# Refining a nanobody against a Dyadobacter DUF1330 protein

The target is a DUF1330 domain-containing protein from Dyadobacter.

Target sequence: MLLLQMLLPIKDEKGDPFPGHYFADLREELATKFGGITIYSRSPAKGLWKESGSSLVTDEMIIYEILMQEVDLPYWQGQKMRLQELLRQDEILMRYHEVATI

Starting nanobody: QVQLQESGGGLVQAGGSLRLSCAASGTESDFYFPGWYRQAPGKERELVASINIDGFPLYADSVKGRFTISRDNAKNTVYLQMNSLKPEDTAVYYCAVYTENRRRPGSLEQYWGQGTQVTVSS

Here is the predicted structure of the unmutated complex.
């Protein structure tokens, strides 16, 4: 099994929330395609990998996790590109790793 | 080579409707997330609507509820039904698709149409 993680901003560069239907529609799409999704609606962590000594928008991120048998790279590259356009981001972090489930 | 042909643009009064079509040719590969983008003079290009291979749409907030994206896989064609048009919808509308890059398997390549003008008068 593979676990894909996707980190999404919930506010734009001005601090205004993105429309909620962006996330609701995305959740519905992913739940339908993959049979389920896990959502972490708050990130308590401020990553030191951001900017040295500063907190950047960590309280504004949501984490989507999706289990899958294989990663269809063309699909996920396209998803990343369209979400970057929708959310006006230069880069949306998507990563995956192998997991075992009980 | 993938070629995209947009059609259906034009001049329309506010409150009117237009239907855009984007016909794709030149490949047998599947298209990932075909979509419509628009660019008004002096503004950056923006996503209007995108649809995944299973038919799930995603819309910009400015058009949600007024525009409908759909696809006909047998014709390799993507449609944008635009209702309740506003002067703010005036832009050049571009179709774009993603397909696998033949030189780098597993990578995506994006193809763009030439654009079709939509003008909404008040």

The site is mostly helical. One stretch of the target presents charged D25, E29 and K33, while another offers P74, Y75, G78, M81, R82 and L86. Numbering runs sequentially along each chain, not by an antibody scheme.

Every structure and outcome here is computed, and no binding has been measured.

## Design 1: Y32E

The nanobody carrying Y32E is predicted to fall far short of the starting design. In CDR1, Y32 rests against target P74 and Y75; with glutamate, no reliable pose emerges. A charged side chain is probably a poor substitute beside these rings.

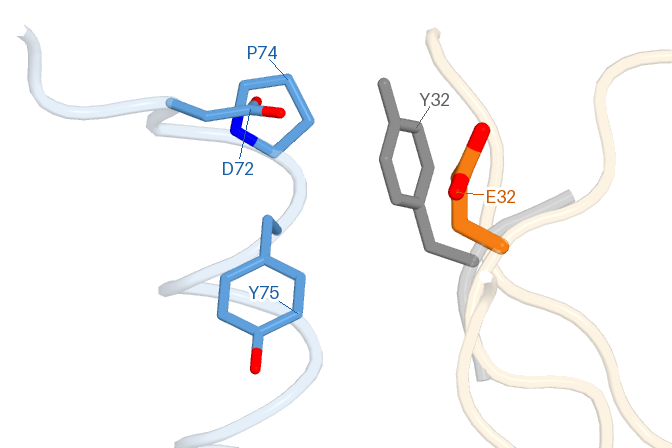
Y32E laid onto the earlier pose near target D72, P74 and Y75, with the old side chain gray, the new one orange and target residues blue. The close-ups each come from a single predicted structure, whose polar contacts are dashed; the text goes by what most predictions agree on, which may be fewer bonds.

## Design 2: F33W

Following F33W, the nanobody is expected to bind less tightly than the start. CDR1's F33 lies against target Y75, G78, Q79 and R82. Tryptophan keeps these contacts and hydrogen-bonds to the Y75 backbone, but binder N52 stops packing against target E29. The larger ring may disturb the surrounding fit.

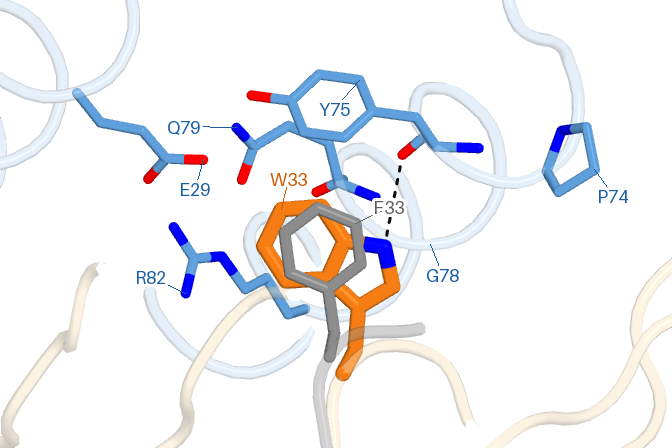
F33W among target Y75, G78, Q79 and R82.

## Design 3: Y32S/L58E/Y59L

Predicted binding after Y32S/L58E/Y59L is far worse than at the start, with no dependable pose. Binder Y32 loses its ring, CDR2's L58 becomes charged where it met target R82 and L86, and neighboring Y59, which only grazed the target, shrinks. Lost nonpolar packing is plausible, though the effects cannot be separated.

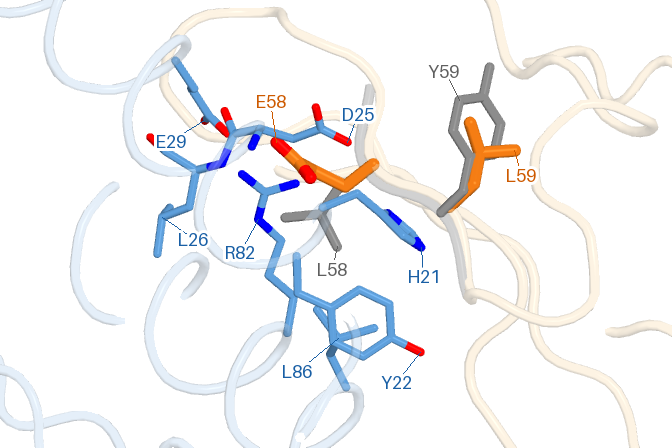
L58E and Y59L overlaid on the earlier pose near target H21, Y22, R82 and L86.

## Design 4: Y32K/S50I/Y59D

With Y32K/S50I/Y59D, the nanobody underperforms the start in modelled binding. Its pose changes: binder K32 leaves target P74 and Y75 for a salt bridge with D90. Binder I50 meets target M81 and E85, where serine only brushed R82, and binder D59 makes no lasting contact. The new contacts apparently fail to compensate for the original arrangement.

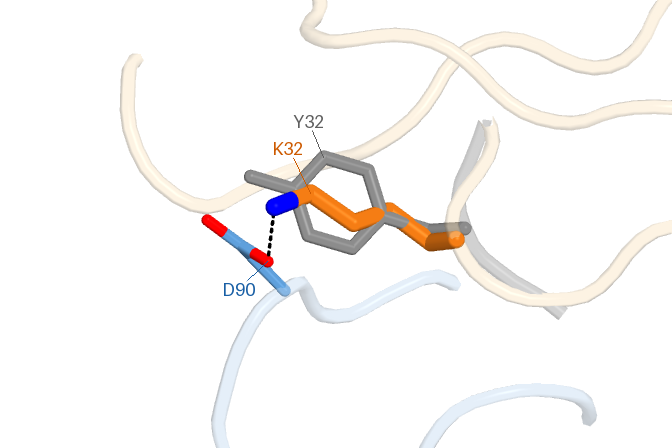
Y32K beside target D90, with the old binder laid onto the new pose.

## Design 5: Y32D/L58E/L108E

Following Y32D/L58E/L108E, predicted binding is far weaker than at the start, and the pose is uncertain. CDR3's L108 originally sits against target P74 and Q77. Like binder Y32 and L58, it trades a packing side chain for a carboxylate, which is probably costly to bury.

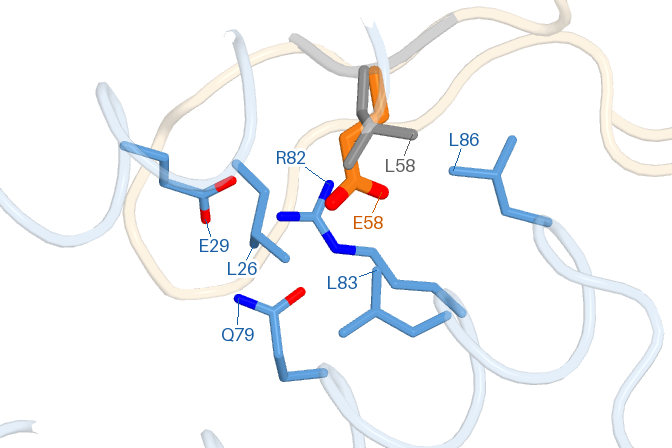
L58E overlaid on the earlier pose near target E29, R82 and L86.

## Design 6: G106K

Computed binding after G106K is on par with the start, so the edit is not kept. This CDR3 glycine skims target L73, P74 and Q77, whereas lysine gains a backbone hydrogen bond to Q77. Meanwhile, binder L58 trades target L86 for D25. These changes may offset each other.

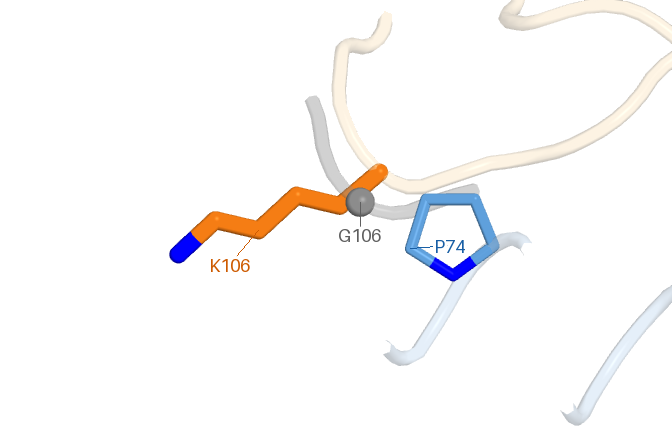
G106K beside target P74.

## Design 7: S50K

The S50K nanobody is predicted to bind far worse than the start. In CDR2, S50 only brushes target R82, and lysine leaves no convincing pose. A long, positive side chain may crowd and repel that arginine.

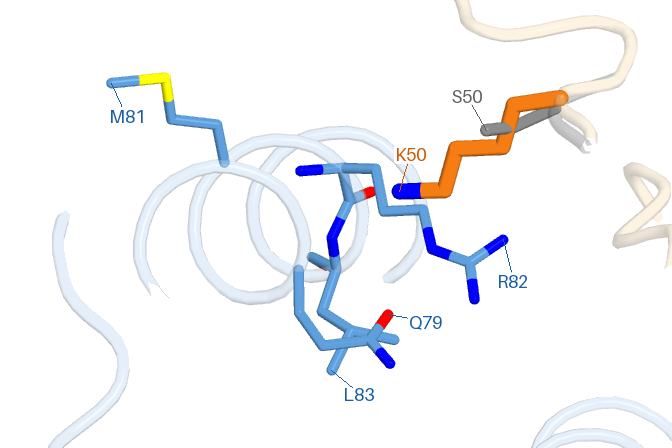
S50K overlaid on the earlier pose near target M81 and R82.

## Design 8: F33L

Following F33L, the nanobody is expected to bind far less tightly than the start, and it cannot be placed reliably. Leucine is hydrophobic too, but may lack the flat face needed to cover target Y75, G78, Q79 and R82.

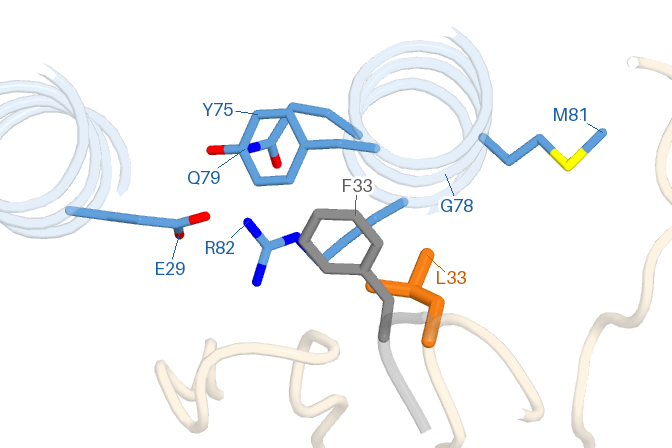
F33L with target Y75, G78, Q79 and R82.

## Design 9: Y98M

Predicted binding after Y98M is better than at the start. In CDR3, Y98 contacts target M81; methionine reaches G78 as well, and binder Q110 now also meets target M81. A flexible, nonpolar chain probably follows this helix more closely than a rigid ring. Y98M is carried forward in the best design so far.

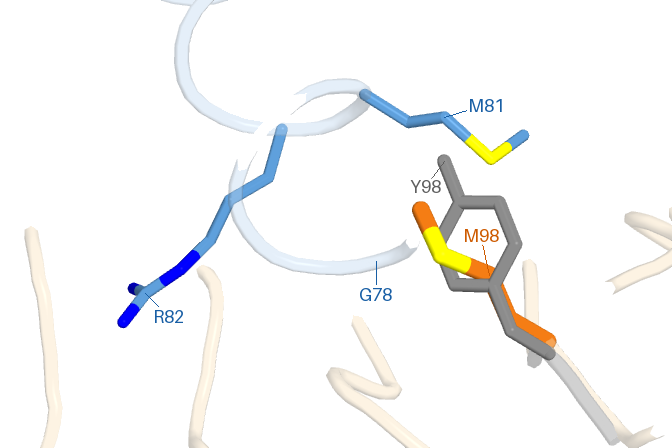
Y98M with target G78, M81 and R82.

## Design 10: N52Y

Carrying N52Y, the nanobody is predicted to underperform the best design so far. CDR2's N52 touches and hydrogen-bonds to target E29. Tyrosine instead lies against target K33 and Y75, and binder D54 loses its salt bridge with K33. The added bulk seems to disrupt that charge pair.

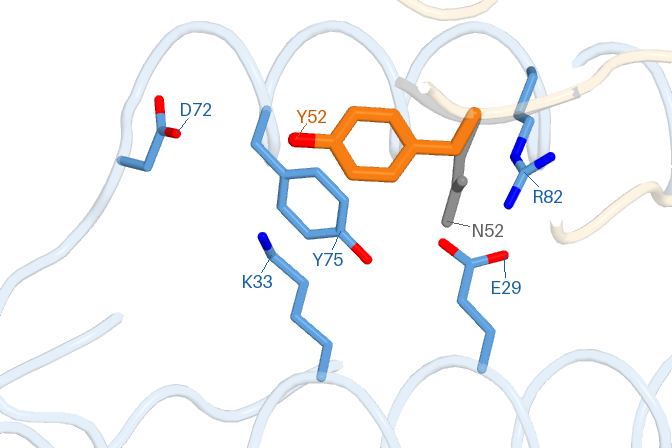
N52Y with target E29, K33 and Y75.

## Design 11: F33L

Following F33L, now alongside M98, modelled binding is far weaker than in the best design so far. Leucine retains target G78 and R82 but loses Y75 and Q79. Binder Y32, N52 and D61 also lose packing against target Y75, E29 and H21, respectively, suggesting that the phenyl ring helps seat the wider interface.

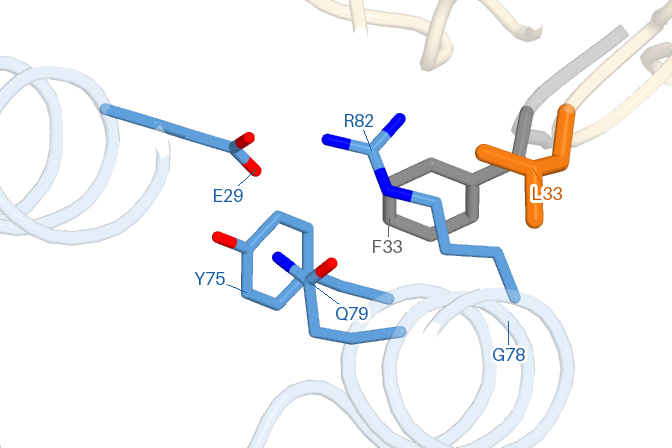
F33L with target E29, Y75, G78, Q79 and R82.

## Design 12: I53D/L58Y/M98I

Computed binding after I53D/L58Y/M98I is far below the best design so far, with no trustworthy pose. Previously, binder I53 grazes target K33, binder L58 meets target R82, and binder M98 covers target G78 and M81. Bulk at 58 or branching at 98 could interfere, but neither is tested alone.

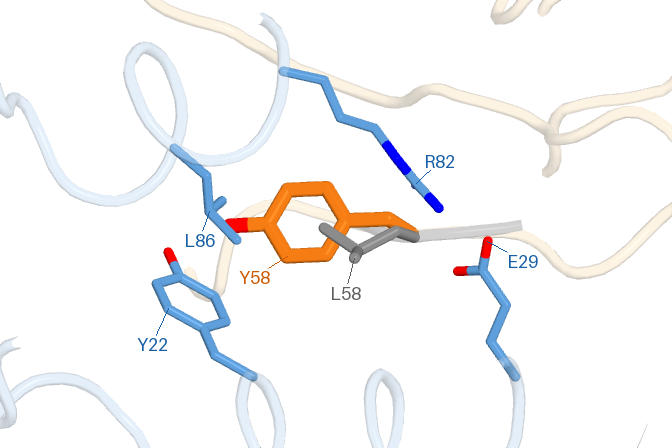
L58Y overlaid on the earlier pose near target Y22, E29, R82 and L86.

## Design 13: F33W/M98K/L108I

The F33W/M98K/L108I nanobody is predicted to trail the best design so far by a wide margin. Its pose is unresolved. F33W is already unfavorable alone, and M98K puts charge where methionine met target G78 and M81. The role of L108I, beside target P74 and Q77, cannot be read here.

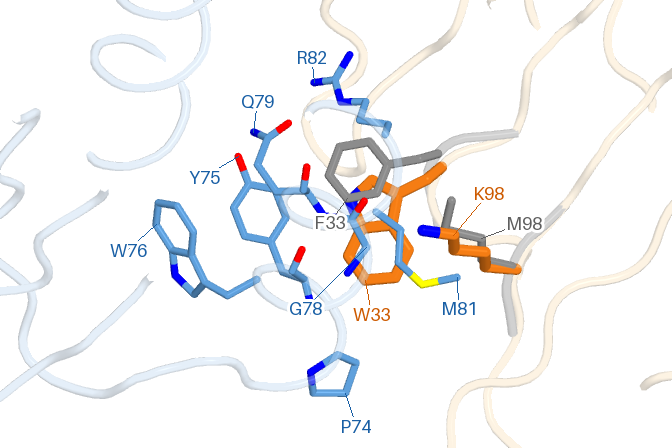
F33W and M98K overlaid on the earlier pose near target Y75, G78 and M81.

## Design 14: N52S/G106N/L108I

Following N52S/G106N/L108I, the nanobody is expected to bind more tightly than the best design so far. Binder S52 gives up asparagine's hydrogen bond and packing with target E29. Binder N106 settles against target L73 and makes a backbone hydrogen bond to Q77, both of which glycine only skimmed. Binder I108 preserves leucine's contacts with target P74 and Q77.

Elsewhere, target R82 gains packing and hydrogen bonding with binder S50 and a backbone hydrogen bond with binder F56, while binder D61 loses packing against target H21. The smaller serine may let CDR2 close around R82, but no edit can take the credit alone. All three are carried forward.

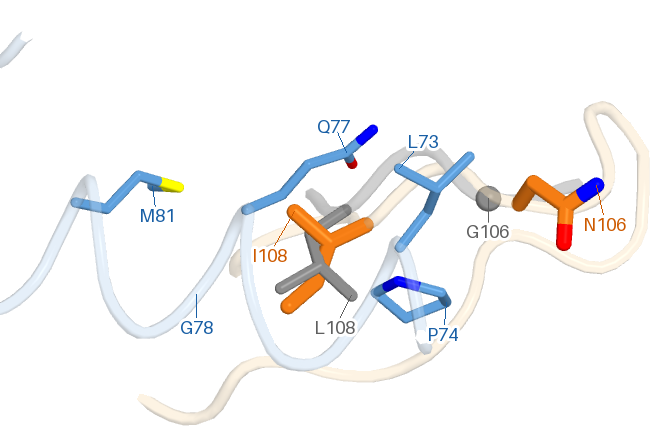
L108I and G106N with target L73, P74 and Q77.

## Design 15: P57Y/E100F/Q110V

Predicted binding after P57Y/E100F/Q110V is far worse than in the best design so far. Beforehand, binder P57 lightly touches target D25 and R82, while binder E100 and Q110 rest on target P74 and M81, respectively. No reliable pose remains, so contacts cannot identify the cause.

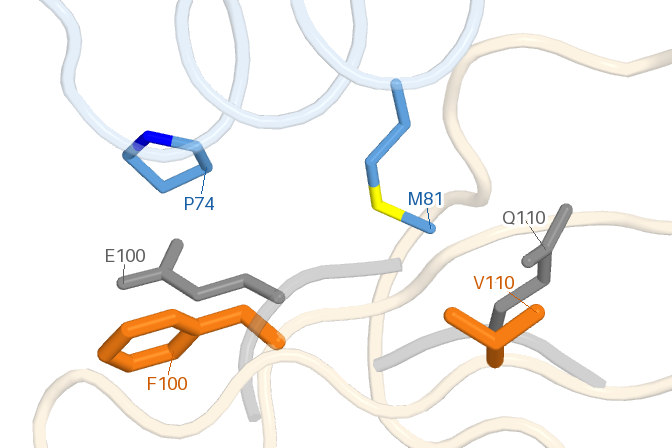
E100F and Q110V overlaid on the earlier pose near target P74 and M81.

## Design 16: Y32F/S52F/L58F

With Y32F/S52F/L58F, modelled binding falls far behind the best design so far, and placement is uncertain. Binder Y32 loses just its hydroxyl, while S52F and L58F add rings near target D25, E29 and R82. Crowding in CDR2 would be consistent with N52Y.

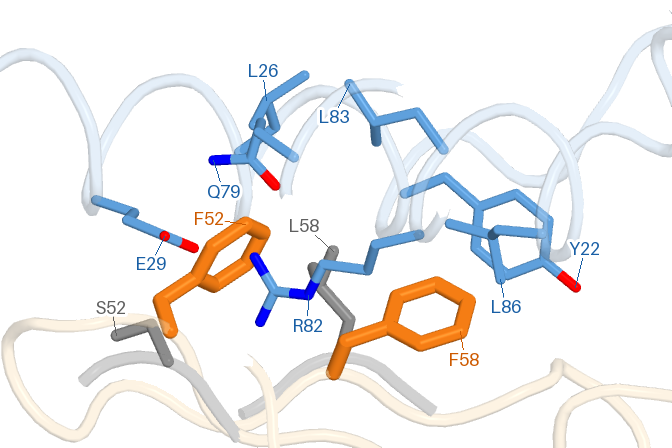
L58F and S52F overlaid on the earlier pose near target E29, R82 and L86.

## Design 17: F56S/L58F/S107F

Following F56S/L58F/S107F, the nanobody is expected to bind far more weakly than the best design so far, without a settled pose. F56S removes a ring from target E29 and T32, L58F adds bulk by target D25 and R82, and S107F enlarges a residue grazing target P74 and Q77. Any of these could contribute.

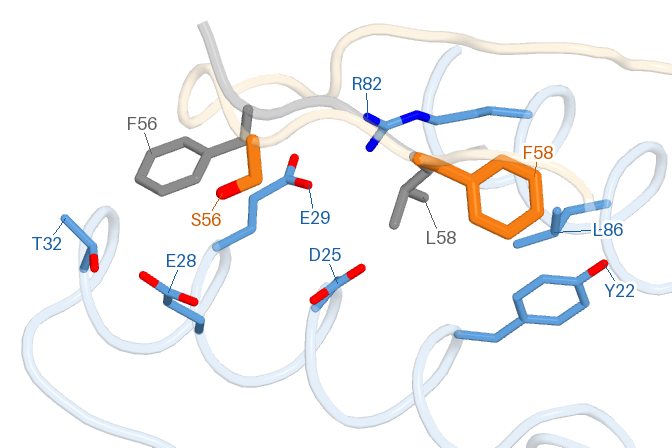
L58F and F56S overlaid on the earlier pose near target D25, E29, T32 and R82.

## Design 18: Y32E/F56W/N106I

Computed binding after Y32E/F56W/N106I is far poorer than in the best design so far, and no credible pose appears. Y32E may be enough, given Design 1. It obscures the effects of a larger ring by target E29 and T32 and of isoleucine by target L73.

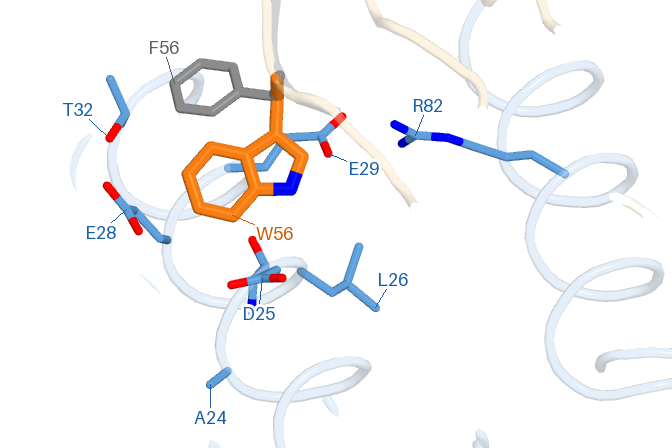
F56W overlaid on the earlier pose near target E28, E29 and T32.

## What this target wants from a binder

The best overall is Design 14, carrying N52S/Y98M/G106N/L108I. It is predicted to bind far better than the start, with a confidently modelled interface.

Final sequence: QVQLQESGGGLVQAGGSLRLSCAASGTESDFYFPGWYRQAPGKERELVASISIDGFPLYADSVKGRFTISRDNAKNTVYLQMNSLKPEDTAVYYCAVMTENRRRPNSIEQYWGQGTQVTVSS

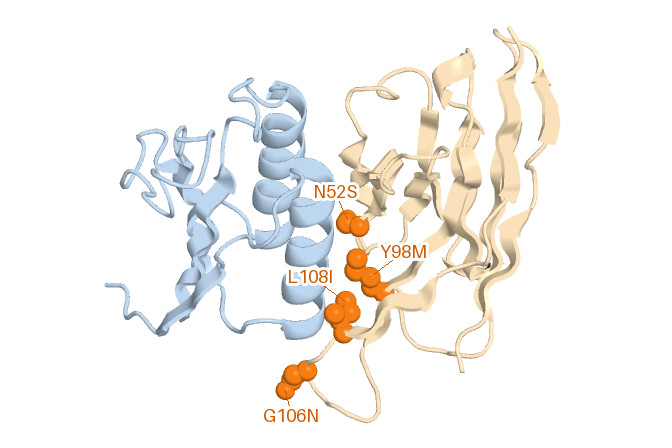
The final complex, with the target pale blue, the binder pale orange and side chains that differ from the start as orange spheres.

Along the target helix from L73 to R82, the predictions favor close packing: binder Y32 against target P74 and Y75, binder F33 across target Y75, G78, Q79 and R82, and flexible, nonpolar binder M98 against target G78 and M81. Binder N106 and I108, beside target Q77, are favored as a set with S52.

In CDR2, they favor small polar residues at 50 and 52 near target R82, with F56 and L58 supplying packing. Binder D54 and K64 keep salt bridges with target K33 and D25, and framework Y37, L47 and D61 remain in contact, though no edit tests these five positions.

The predictions disfavor glutamate at binder position 32, leucine or tryptophan at 33, lysine at 50 and tyrosine at 52. Acids and aromatic rings at 58 also fare poorly, although they appear only alongside other edits.